Researcher: A loop proline stands out at this site on a bacterial macrophage migration inhibitory factor (MIF), with two helices of a 92-residue minibinder resting against it.

The target sequence is: MPFIMSRTNVKLPKNKELALKKRLGLAIANVPGKSEDVLMVGFQDNYPLYLRGQGDAPLAYIEVSIFGTEDHVGYDKLNFAITQAFYDVLGIQPDHLYIKYDDISSWGVQGQYIDRRDYL

The starting binder is: MKLLKKFLDPKKDKLLIKFIEKLLKQDSKMNGGKLSDFMKNQVAELIIDNFIETLKEKGFSPEERYEINMEVAKKALESLKENRKEIEKEVN

Co-folded model of the target and the binder:
């Protein structure tokens, strides 16, 4: 039940959006038990971003929400794969991209409320 | 459920087993007595989340836990797919 939300100040034409979608689907498989089959991705382009007070260069801010993992095995591989995808597809330099990782303890799926605290 | 015992301890993981059975019953009700592929993937996620803690308790290294959990995730999903009809019978 992962979600990856990507915001960039760059225009994201459809072909590059689909390329990133594919790369993020491959990237999430670095987390045991996750795959594109359980992944949602979202994109917002032309989003005002500033890093170190500057907004002229290509920038991205990416939020990764993952249900059910507190051990973070595979997150280093996931992080590298996301960083490389934005470099390859959009030319966003690794030092112009921030990725946030949120451990999610509760999730709504198929009309069901799932809470890890109910079963540890 | 017999399949869950392949991946979960009936004593240690009692609450998780009950929770997974509840999810599968609800999925079956929503899908005319059949289990969706979507819910099978979600159940595999819950199994792996629990197994990560077990390997950590046994003192496996991060690299060992990664490799083992990737293999267990594959086996759990395959087992859920291969045993669909048996699971559907048990939750109906």
């Amino acid at each position: 039940m992962p979600f990856i939300m990507s915001r960039t100040n760059v225009k994201l034409p459809k072909n590059k959006e689909l390329a990133l979608k594919k790369r993020l689907g491959l990237a999430i498989a670095n987390v045991p038990g996750k795959s594109e089959d359980v992944l949602m991705v979202g994109f917002q382009d032309n989003y005002p971003l500033y890093l170190r007070g500057q907004g002229d260069a290509p920038l991205a801010y990416i939020e990764v929400s993952i249900f059910g993992t507190e051990d973070h095995v595979g997150y280093d591989k996931l992080n590298f794969a996301i960083t490389q995808a934005f470099y390859d597809v959009l030319g966003i330099q690794p030092d112009h991209l921030y990725i946030k990782y949120d451990d999610i303890s509760s999730w709504g799926v198929q009309g069901q409320y799932i809470d890890r605290r109910d079963y540890l | 459920m017999k399949l869950l015992k392949k991946f979960l301890d009936p004593k240690k993981d009692k609450l998780l087993i009950k929770f997974i059975e509840k999810l599968l019953k609800q999925d079956s009700k929503m899908n005319g007595g059949k289990l969706s592929d979507f819910m099978k993937n979600q159940v595999a996620e819950l199994i792996i989340d629990n197994f990560i803690e077990t390997l950590k308790e046994k003192g496996f290294s991060p690299e060992e836990r990664y490799e083992i959990n990737m293999e267990v995730a594959k086996k759990a999903l395959e087992s859920l797919k291969e045993n669909r009809k048996e699971i559907e019978k048990e939750v109906n």

Modeller: That is target P32, touched by binder helices 2 and 3. Every structure and every shift in binding here comes from computation, not measurement.

Researcher: Binder Q42, in helix 2, touches target M1. What does Q42I do?

Modeller: Predicted affinity increases greatly, so this becomes the template, the design that further mutations build on. I42 keeps M1 and adds target V109. A branched hydrocarbon probably suits these nonpolar neighbours better than a polar amide.

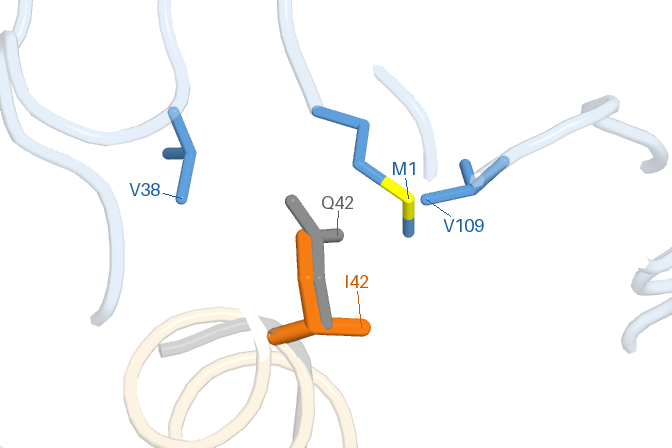
Q42I beside target M1, V38 and V109, with the old side chain gray, the new one orange and target residues blue. These views use one predicted model apiece and draw its polar contacts as dashes; a bond that most other predictions lack is treated as absent in the text.

Researcher: And L15K+I48T? L15, in helix 1, meets target Y119, while I48, in helix 2, lies against target P32 and G33.

Modeller: This variant is a better predicted binder and becomes the template. Both new residues keep those contacts. Lysine's long stem can lie along a ring, and threonine may suit the loop's exposed backbone, but neither mutation can be credited alone.

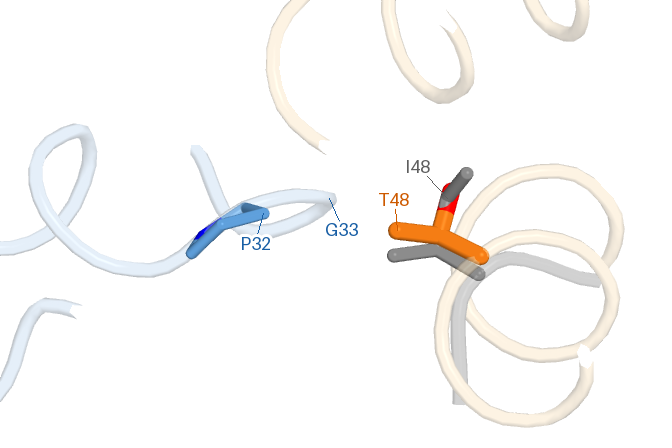
I48T beside target P32 and G33.

Researcher: What about M30T+I52R? M30, in helix 1, touches target Q110, and I52, in helix 2, touches target T69, D71 and V73.

Modeller: It comes out behind in the prediction. R52 forms a salt bridge with D71 and hydrogen bonds to the target backbone at P32 and G68, but leaves V73, while T30 only grazes Q110. The new polar contacts may not repay the lost packing.

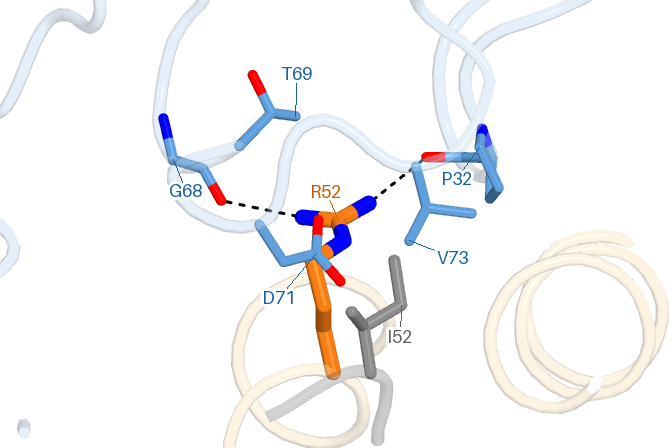
I52R among target P32, G68, T69, D71 and V73.

Researcher: How does Q26L+Y66Q fare? Q26, in helix 1, meets target Q112, and Y66, in helix 3, spans target P32, V73, G74 and K77.

Modeller: Predicted affinity decreases sharply. L26 adds target Q110, though binder D27 loses its hydrogen bond there. Q66 bonds to the backbone of target N30 but gives up G74 and K77. Losing the broad aromatic ring is a plausible cost.

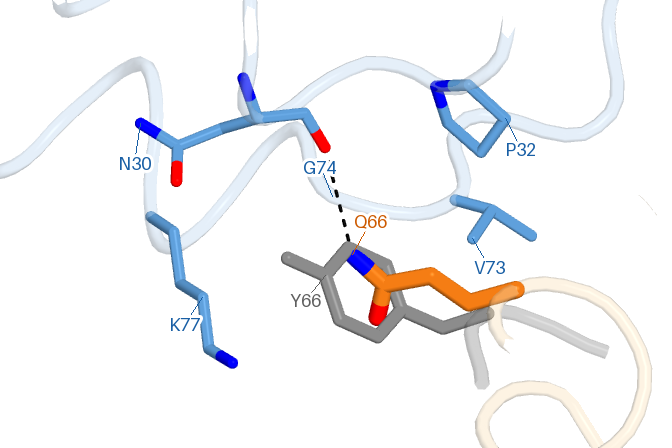
Y66Q with target N30, P32, V73, G74 and K77.

Researcher: Take L23P+R65K. L23 rests on target Q112 and I114, while R65, in helix 3, pairs with target D71 and touches V73.

Modeller: That is a much poorer predicted binder. P23 hardly reaches the target, and K65 keeps the salt bridge but loses V73. Proline may also distort helix 1, since it lacks the backbone hydrogen that helical bonding needs.

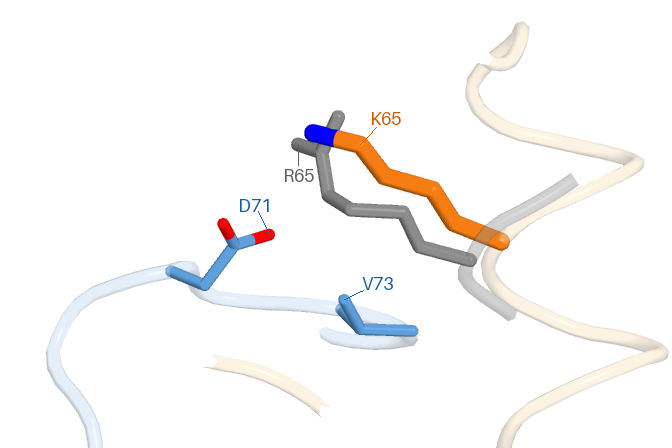
R65K beside target D71 and V73.

Researcher: And L23D+N41K? That changes the same leucine, along with a helix 2 asparagine touching target V38.

Modeller: It comes out far behind in the prediction. K41 gains a salt bridge with target D37, but D23 makes little contact with Q112 and I114. Both replacements of L23 shed packing on that strand, suggesting leucine matters, although neither appears alone.

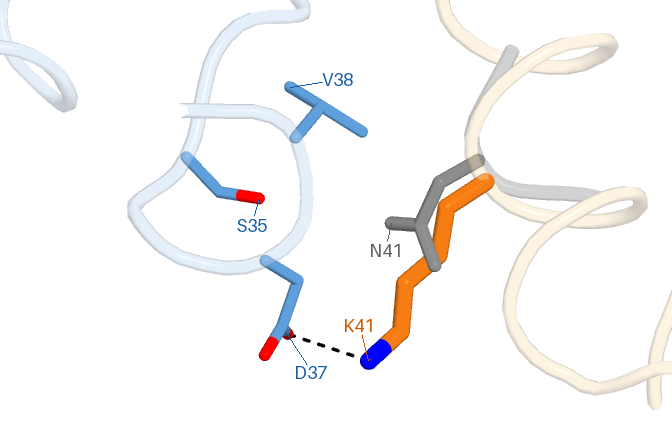
N41K near target S35, D37 and V38.

Researcher: Binder P62, in helix 3, just brushes target V73. What happens with P62K?

Modeller: Predicted affinity is essentially unchanged, so the template stays. K62 now lies against V73, but a flexible side chain at the rim probably adds little.

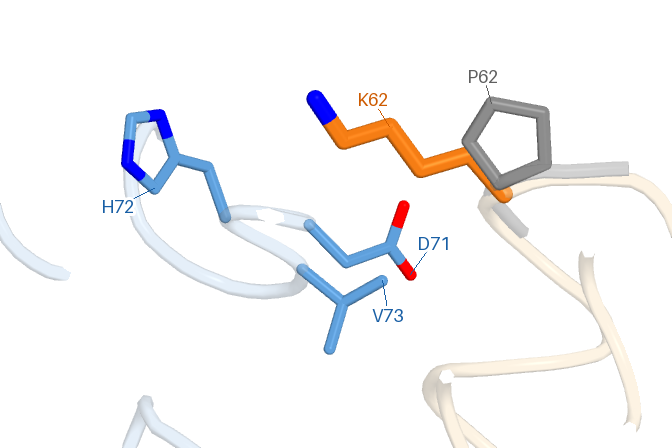
P62K near target D71, H72 and V73.

Researcher: What about R84K? That helix 3 arginine has no lasting contact with the target.

Modeller: It comes out about level in the prediction and is not kept. K84 also stays clear of the target, which probably explains why swapping one positive residue for another matters so little.

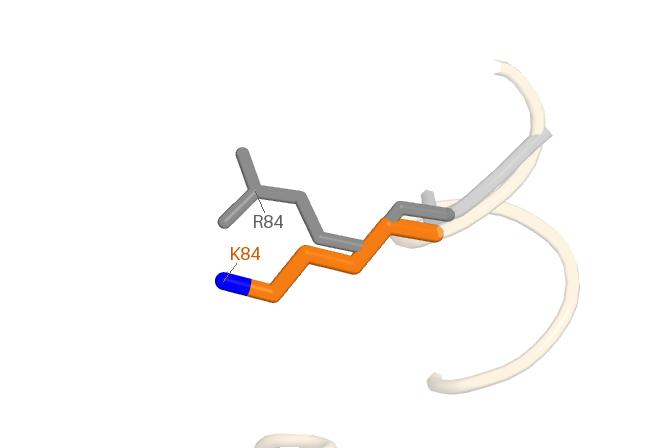
R84K, with no target residue close enough to draw.

Researcher: In helix 1, L16 touches target Y119, and F19 touches target I114 and Y119. How does L16P+F19V do?

Modeller: Predicted affinity decreases. Both new residues still meet Y119, but V19 loses I114. Proline may unsettle the helix, though this pair cannot separate that from the effect of the smaller side chain at 19.

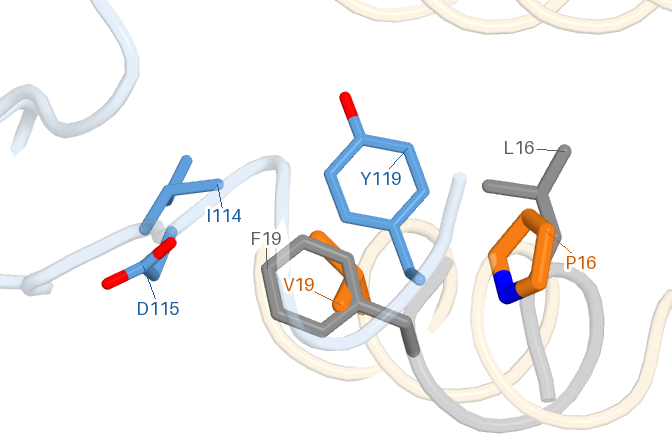
L16P+F19V near target I114, D115 and Y119.

Researcher: And K15N+D49N? K15 touches target Y119. D49, in helix 2, pairs with target K34 and lies against G68 and T69.

Modeller: The variant is a poorer predicted binder. Both asparagines keep the packing contacts, but neutral N49 loses the salt bridge to K34, a likely contributor.

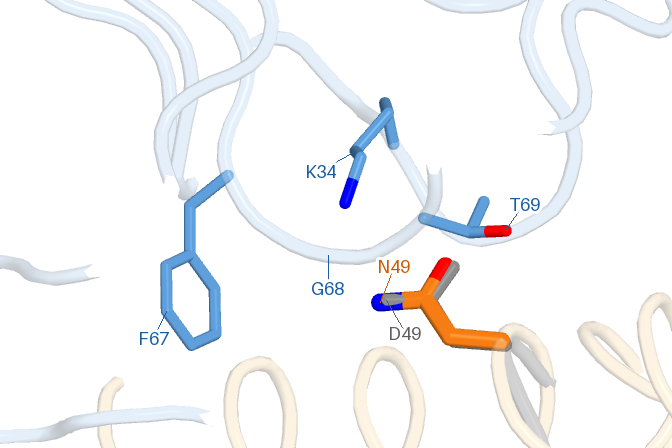
D49N with target K34, F67, G68 and T69.

Researcher: Consider F19H+E45K. F19 sits on target I114 and Y119. E45, in helix 2, hydrogen bonds to the backbone of target M1, pairs with K34 and touches V38.

Modeller: Predicted affinity decreases steeply. H19 keeps only Y119. K45 bonds to the backbone of target F67, but loses M1 and puts a positive charge beside K34. Turning attraction into repulsion probably accounts for some of the drop.

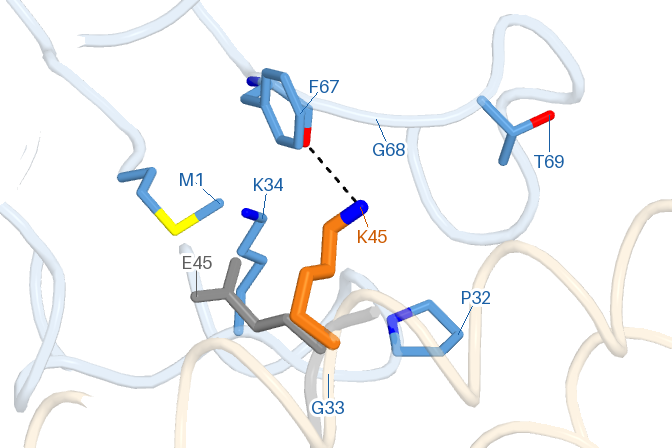
E45K among target M1, G33, K34 and F67.

Researcher: What of F19V+N69S? F19 again starts on target I114 and Y119, and N69, in helix 3, touches target P32.

Modeller: It comes out ahead in the prediction and becomes the template. S69 still meets P32, while V19 only skims I114 and Y119, so the contacts do not explain the gain. The ring at 19 looks dispensable here, which points suspicion at proline in L16P+F19V.

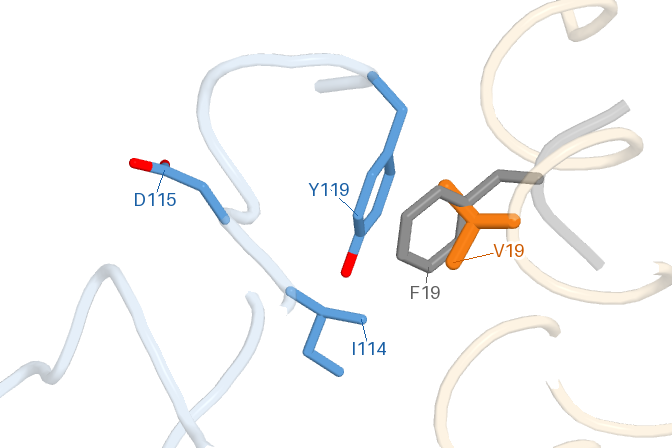
F19V near target I114, D115 and Y119.

Researcher: How about K56W+Y66A? K56, in helix 2, touches target D71, and Y66 still covers target P32, V73, G74 and K77.

Modeller: This is a poorer predicted binder. W56 reaches target E70 as well as D71, but A66 retains only faint contact with P32 and V73. A methyl group probably cannot replace the tyrosine's surface.

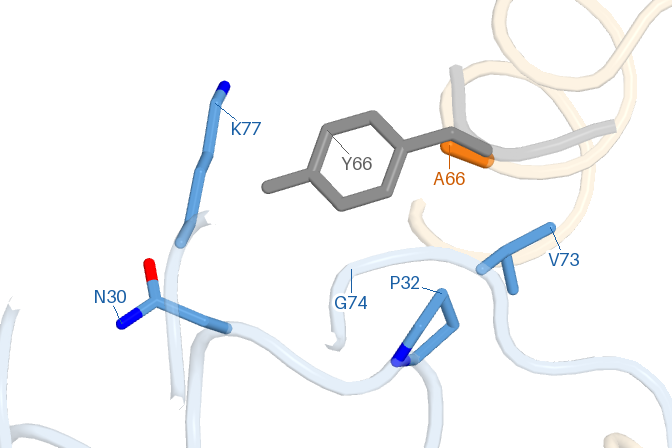
Y66A with target N30, P32, V73, G74 and K77.

Researcher: And K15R+V19D? K15 lies on target Y119, with V19 just within reach of I114 and Y119.

Modeller: It falls far behind in the prediction. No reliable bound arrangement emerges, so its contacts are unknown. Aspartate may be costly beside that largely nonpolar patch, where its charge would be partly cut off from water.

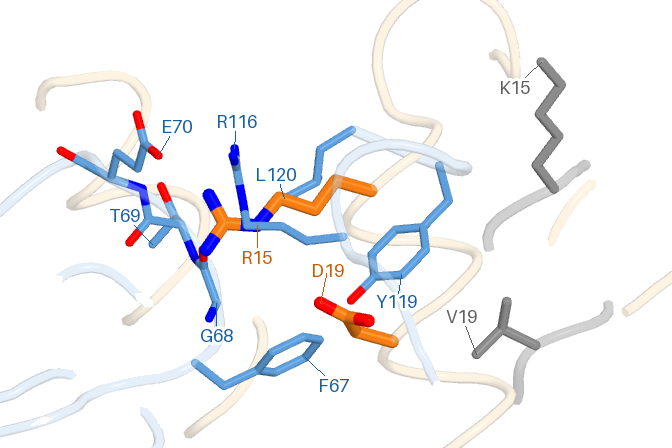
K15R+V19D laid onto the template's pose, near target F67, R116, Y119 and L120.

Researcher: What does M30E+Y66Q do? M30 touches target Q110, and Y66 covers the patch around target P32 and V73.

Modeller: Predicted affinity decreases greatly, and the binder's placement is too uncertain to read contacts. Every variant replacing Y66 has fared worse, which suggests the ring matters, though each carries a second mutation.

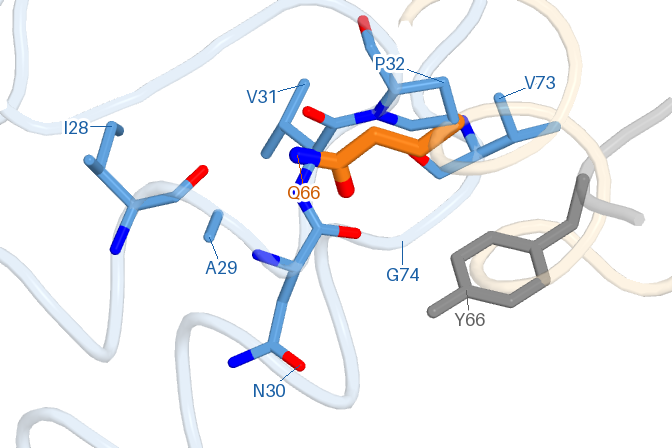
Y66Q laid onto the template's pose, near target N30, P32, V73 and G74.

Researcher: And Q26T+S69V? Q26 meets target Q112, and S69 meets target P32.

Modeller: That is a much poorer predicted binder, with no trustworthy pose to explain why. Both new side chains branch close to the backbone, which might strain their helices or crowd the interface at these positions.

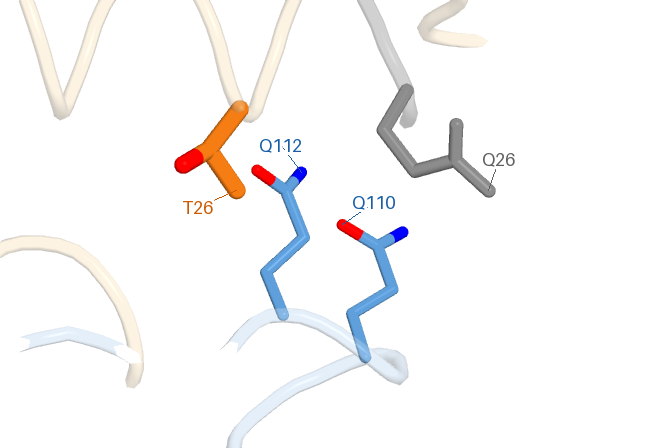
Q26T laid onto the template's pose, near target Q110 and Q112.

Researcher: Which design is best overall?

Modeller: The one carrying L15K+F19V+Q42I+I48T+N69S. It is a far better predicted binder than the start, with a confidently modelled interface.

Its sequence is: MKLLKKFLDPKKDKKLIKVIEKLLKQDSKMNGGKLSDFMKNIVAELITDNFIETLKEKGFSPEERYEISMEVAKKALESLKENRKEIEKEVN

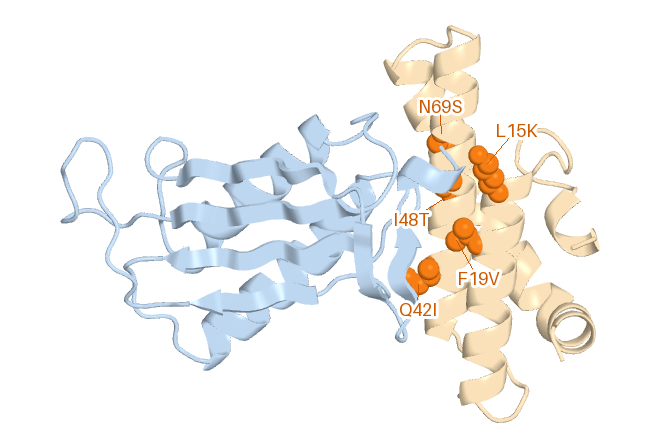
The whole final complex, with the target pale blue, the binder pale orange and side chains that differ from the start as orange spheres.

Researcher: So what does this target want from a binder?

Modeller: In helix 2, the predictions favor nonpolar isoleucine at 42 against target M1, the only gain traced to a single mutation. They also favor acidic residues at 45 and 49 facing target K34, and I52 against target T69, D71 and V73.

In helix 3, they favor aromatic Y66 across target P32 and V73, with R65 pairing with target D71. Small polar T48 and S69 are accommodated beside P32. In helix 1, they favor L23, Q26 and M30 along target Q110 and Q112, with K15 and L16 on target Y119. These preferences rest on paired mutations, so they are less certain.

The predictions argue against proline within helix 1, aspartate at binder 19 or 23, and a positive charge facing target K34. In these variants, a new hydrogen bond or salt bridge does not make up in predicted affinity for the packing lost at binder 23, 52 or 66.